A nanobody against an EthD domain-containing protein

Our starting design is a 121-residue nanobody, modelled against a largely helical patch of an EthD domain-containing protein from Actinomycetota. All structures and binding outcomes here are computed, and none comes from experiment.

Target: MLKLTFCMHRLPHLTREQFQNYWENKHPLSAPSNAVEVLGIRKYIQVFPLSEADNSSVKKVRNGSNEFDGVAEIWIDDLETFTTKWKTGEGKEAFESFLEDEKNFVDWERSICFLAEEKVVLGGQ

Starting nanobody: EVQLVESGGGLVKPGGSLRLSCAASGFTFSDYNLAWFRQAPGKEREFVSAILDDGDAYYVDSVKGRFTISRDNAKNSLYLQMNSLRAEDTAVYYCAARRIYSDEGGFVDYWGQGTLVTVSS

In silico complex, binder last:
Amino acid sequence: MLKLTFCMHRLPHLTREQFQNYWENKHPLSAPSNAVEVLGIRKYIQVFPLSEADNSSVKKVRNGSNEFDGVAEIWIDDLETFTTKWKTGEGKEAFESFLEDEKNFVDWERSICFLAEEKVVLGGQ
Amino acid sequence: EVQLVESGGGLVKPGGSLRLSCAASGFTFSDYNLAWFRQAPGKEREFVSAILDDGDAYYVDSVKGRFTISRDNAKNSLYLQMNSLRAEDTAVYYCAARRIYSDEGGFVDYWGQGTLVTVSS
């Protein structure tokens, strides 16, 4: 299983609050009804950074750096899922619907997207 | 039982107008973000417009300036005013609702049954 990690910066004219509200409340409505099935999505998590105030001590530990405004984490079975379902047919249409909506709130040039494998270092039971 | 019921579809000439309505039963719109989707023949259901619980409205580019979404939480109703209709607007239009604080799967929680809009000479 692979995880797609998309670390996003907001468009320059948006506040973080405007970005996060759009991403949480409007962006999911941009999906066609079959998106999860045709993309082969197993899990989808939106990661919202805490406020600057709540994060201040965490950032200061390593002398702070630029933050992303949100991180999307999407699990798929394998690389073939991405290279086939996301690139052809109904999956491509669903992916393009998300990409088109991202133009309204995501600064693609400042954002980072990658597929990765997870290795569990510490797990419970 | 939860239901969303669309109405107001029909046959209209290009340049004409229609107003779609969606009424909810079994739940109230106040805790929901609402949307209209449409499905043209041979295509997947696609986003048209959304209105959030705070009243902020969003539109796909092809309908901006022609369509206006609105909601009336007291009447448990969602509306889509469609002006300057074009042949490419021909589709089945669906009402959709998504909970504001959704912790559980899916992108849309409830769908309507759809209402047909046909734009033809």

Numbering runs sequentially along each chain, without an antibody scheme. The nanobody's CDR1 and CDR2 loops meet target Y22, N25 and K26, while CDR3 lies over target P28 and nearby hydrophobic residues. The framework joins in, with F37 against target L29, F47 against target K26 and W111 against target S33.

1. Binder R98 in CDR3 rests on target P28 and L29 and hydrogen-bonds to the backbone of target E24. Where does R98T stand against the baseline, our best design so far? Far behind, in the prediction. No reliable binding arrangement emerges, perhaps because threonine is too short to cover that surface.

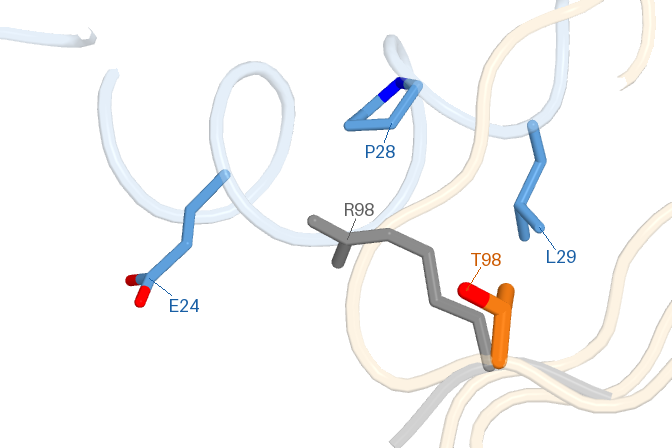
R98T laid onto the baseline pose by target E24, P28 and L29, with the old side chain gray, the new one orange and target residues blue. Dashes in these pictures mark polar contacts in a single prediction; the text goes by what most predictions agree on, which may be fewer bonds.

2. This step combines R99S, I100K and D103E in CDR3, where I100 grazes target N25 and the other two make no lasting contact. Would you expect binding to strengthen, weaken or hold? It strengthens, by this estimate, and all three swaps enter the baseline. K100 brushes target E24 and N25, while S99 and E103 stay clear. Binder R45 gains contact with target S33, and binder L52 leaves target K26. We cannot credit any single swap.

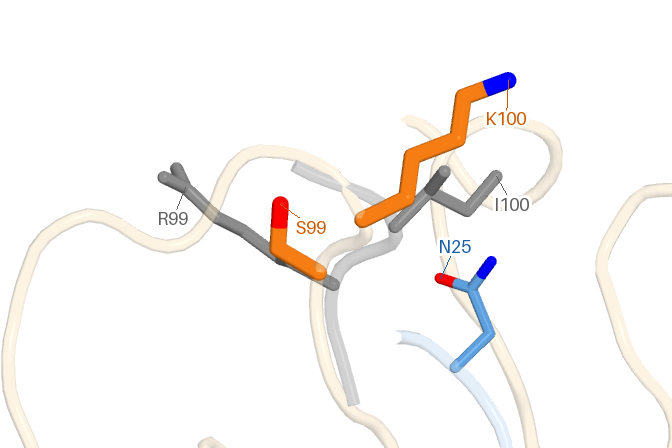
I100K and R99S, with target N25.

3. Binder N33 in CDR1 hydrogen-bonds to target N25. What happens to affinity with N33Y? Predicted affinity falls sharply. The nanobody cannot be placed with confidence, and a bulky ring probably cannot reproduce the small amide's bond.

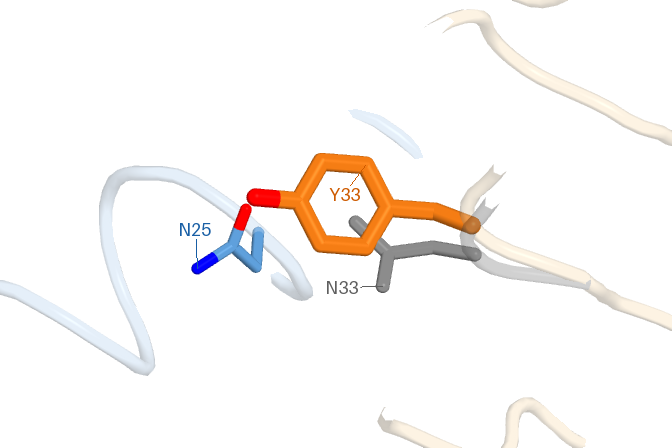
N33Y laid onto the baseline pose, with target N25.

4. Now take N33S, A35R and F107V together. In CDR1, N33 bonds to target N25 and A35 touches target L29; in CDR3, F107 nestles among target P28, A31, V36, Y44 and F98. Where does this variant rank? It is predicted to trail the baseline badly, with no dependable pose. A lost bond, a crowded charge or reduced hydrophobic packing could each be responsible.

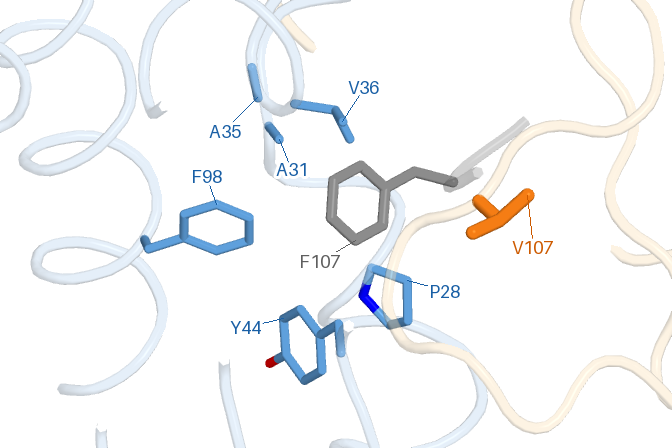
F107V laid onto the baseline pose among target P28, A31, A35, V36, Y44 and F98.

5. Binder D56 in CDR2 only skims target N21. Does D56Y strengthen, weaken or preserve binding? It weakens it greatly, by this estimate. No convincing complex forms, and so faint an original contact does not explain the loss.

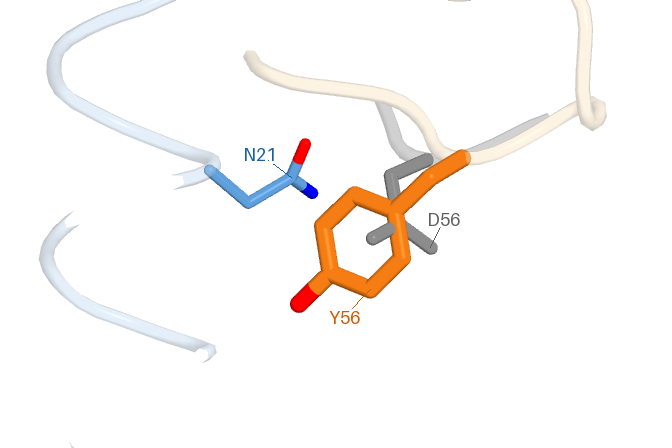
D56Y beside target N21.

6. Binder Y101 in CDR3 has no stable contact with the target. What does Y101G do to affinity? Computed affinity rises, and the swap joins the baseline. Glycine makes no contact either, and binder R98 loses its hydrogen bond to target E24. The contacts do not explain the gain, though glycine may let the loop bend more comfortably.

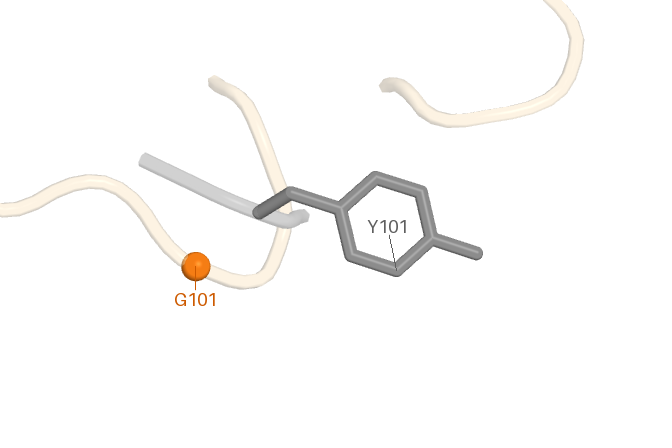
Y101G, with no target residue near enough to draw.

7. Binder Y58 in CDR2 lies against target Y22 and K26. Where does Y58K land relative to the baseline? Far behind, as modelled, and without a trustworthy pose. Lysine removes the flat ring and brings positive charge toward target K26, both plausible costs.

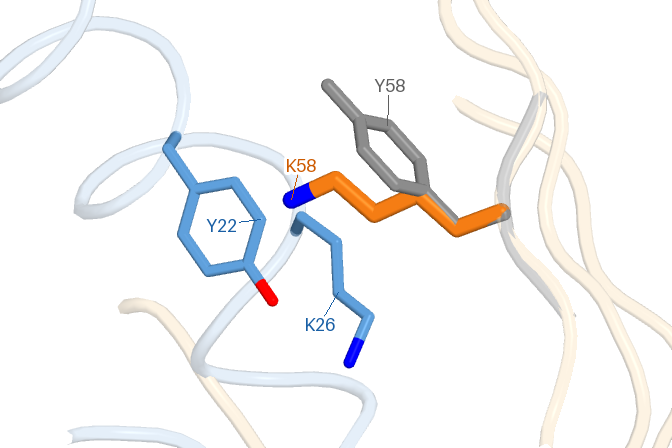
Y58K laid onto the baseline pose, with target Y22 and K26.

8. Binder G106 in CDR3 just reaches target V36. What is your estimate for G106M: stronger, weaker or unchanged binding? Weaker, says the prediction. Methionine brushes target S33, while binder E44 loses its packing against target N34 and binder R45 its backbone hydrogen bond with target S33. The added bulk may nudge this target loop away from the framework.

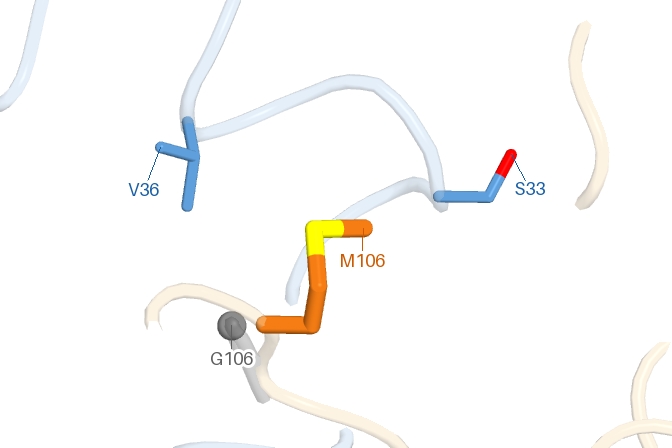
G106M with target S33 and V36.

9. Binder D54 in CDR2 lightly touches target N21. How does affinity respond to D54R? Predicted affinity holds about steady, and the baseline keeps D54. Arginine forms a salt bridge with target E17, but the attraction may only repay the cost of shedding water and fixing a flexible side chain.

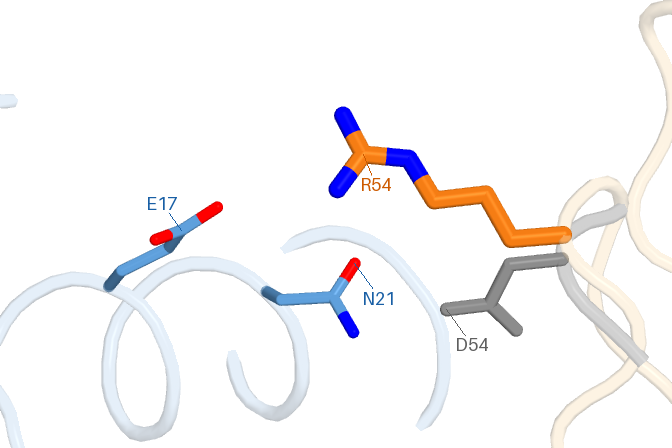
D54R with target E17 and N21.

10. Binder L52 in CDR2 presses against target N25. Is L52W ahead of the baseline, behind it or level? Far behind, by computation. The complex has no well-defined arrangement, which suggests that tryptophan needs more room than this site offers.

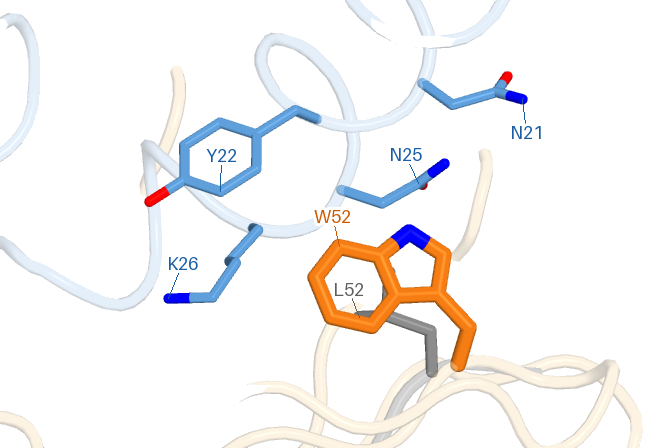
L52W with target N21, Y22, N25 and K26.

11. This step joins N33S, Y58D and K100S. Binder N33 bonds to target N25, binder Y58 leans on target Y22 and K26, and binder K100 grazes target E24 and N25. Does the trio strengthen, weaken or preserve binding? It weakens it severely, by this estimate. S33 touches target N25 without the bond, and S100 meets target E24. D58 hydrogen-bonds to target Y22 and forms a salt bridge with target K26, but sits near the negative target D101. That repulsion, the missing ring or the lost bond may outweigh the gains; we cannot separate them.

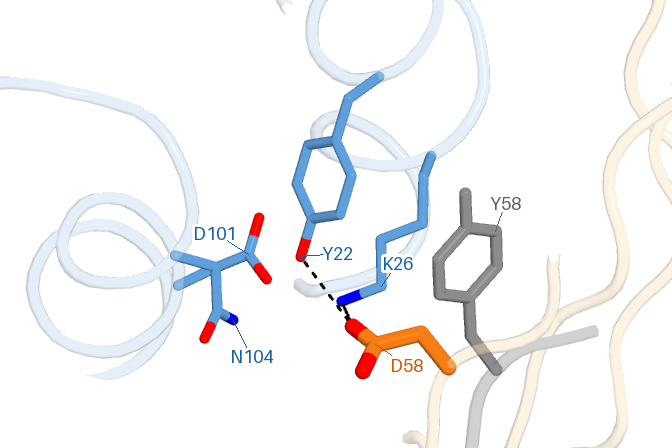
Y58D with target Y22, K26, D101 and N104.

12. Return to binder L52, resting on target N25. What happens to affinity with L52Y? Modelled affinity drops steeply, and the pose is uncertain. Two aromatic replacements now fare alike, supporting the idea that space here is limited.

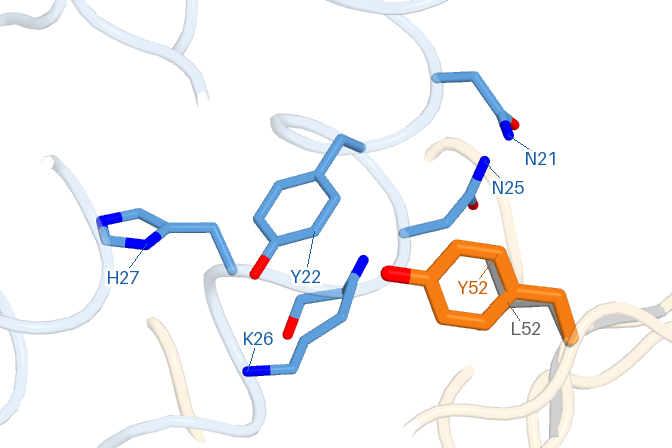
L52Y laid onto the baseline pose, with target N21, Y22, N25, K26 and H27.

13. Binder A50 in CDR2 makes glancing contact with target L29. Where would you place A50Y against the baseline? The prediction puts it far behind, with no settled pose. Tyrosine probably crowds the target helix: a light contact need not mean spare room.

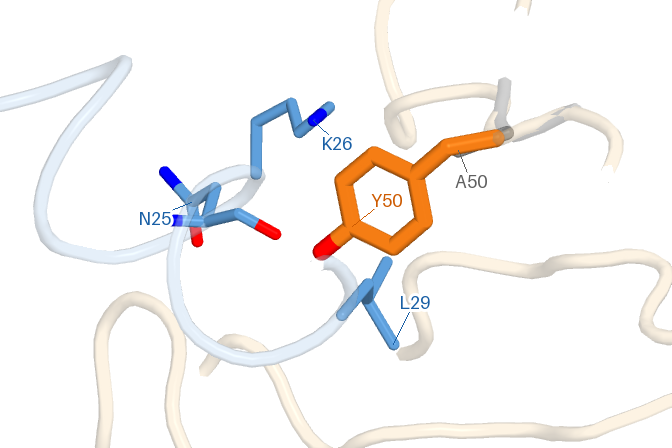
A50Y laid onto the baseline pose, with target N25, K26 and L29.

14. Binder R98 now lies across target P28 and L29 without its earlier hydrogen bond. Does R98N tighten, loosen or preserve binding? It loosens it greatly, by this estimate. Asparagine scarcely reaches target L29 and loses target P28, so arginine's long packing surface seems to matter.

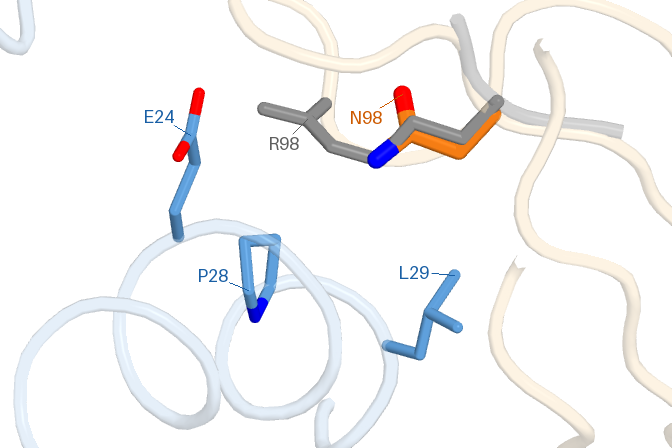
R98N with target E24, P28 and L29.

15. Consider R98K, E103V and V108I, all in CDR3. R98 covers target P28 and L29, E103 has no regular partner, and V108 skims target L29. What becomes of affinity? It is predicted to fall a long way. K98 keeps target L29 but loses target P28, while contacts at the other two positions are unchanged. The framework's hold on target S33 and N34 loosens, and binder E44 nears the like-charged target E93. Positive charge alone may not replace arginine, though the accompanying swaps cloud that inference.

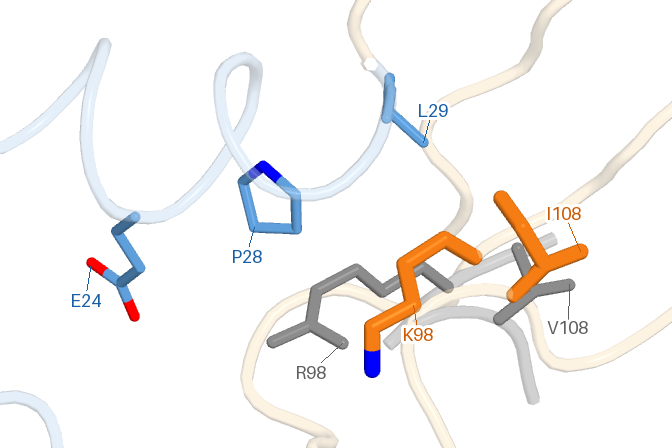
R98K and V108I with target E24, P28 and L29.

16. Binder F107 sits among target P28, A35, V36, Y44 and F98. Where does F107V alone stand against the baseline? Far behind, as computed. Valine touches only target L29, and although binder R98 regains its bond to target E24, the loss remains. The ring's reach into the hydrophobic cluster is probably what is missing.

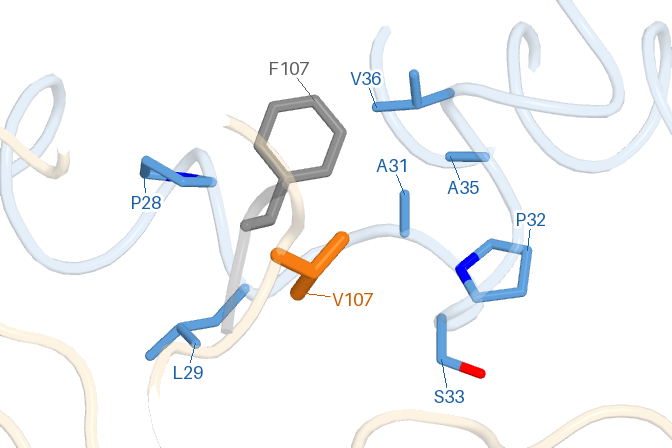
F107V with nearby target residues, including P28, L29, A35 and V36.

17. Binder D53 in CDR2 makes no persistent target contact. Will D53Y strengthen, weaken or preserve binding? It strengthens it, by this estimate, and enters the baseline. Tyrosine hydrogen-bonds to target N21 and lies against target N25, while binder L52 recovers its contact with target K26. The longer side chain apparently spans a gap that aspartate leaves open.

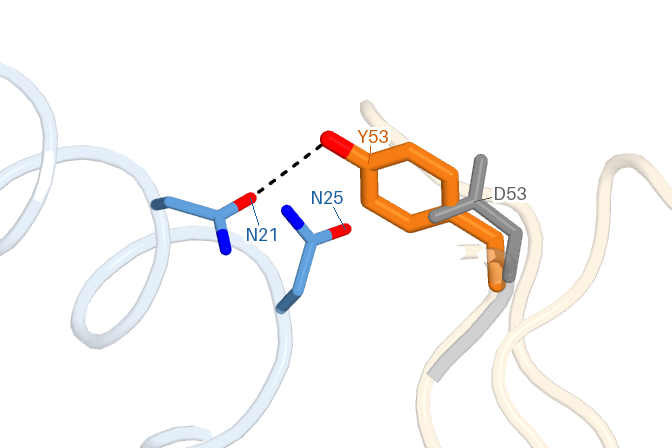
D53Y with target N21 and N25.

The best design overall carries D53Y, R99S, I100K, Y101G and D103E. It is predicted to bind far better than the start, with a confidently modelled interface.

Its sequence: EVQLVESGGGLVKPGGSLRLSCAASGFTFSDYNLAWFRQAPGKEREFVSAILYDGDAYYVDSVKGRFTISRDNAKNSLYLQMNSLRAEDTAVYYCAARSKGSEEGGFVDYWGQGTLVTVSS

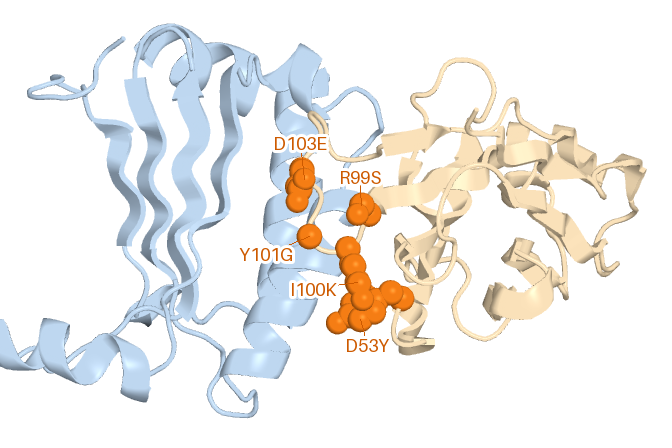
The whole final complex, with the target pale blue, the binder pale orange and side chains that differ from the start as orange spheres.

So what does this target want from a binder? In CDR3, the predictions favor phenylalanine at 107, reaching the cluster around target V36, Y44 and F98, and arginine at 98, stretched over target P28 and L29. Along target N21 to K26, they favor a small hydrogen-bonding amide at binder 33, leucine at 52 and tyrosines at 53 and 58. Framework F37, E44, R45, F47 and W111 complete the modelled interface, though no step varies them. Glycine at binder 101 is also favored, as are S99, K100 and E103 taken together, despite little direct contact.

The predictions argue against shortening binder 98 or 107, trading the ring at 58 for a charge, or putting bulky side chains at 33, 50, 52, 56 or 106. A new salt bridge alone need not improve predicted binding, and the added ring that is favored, at 53, reaches the target while its neighbours keep their contacts.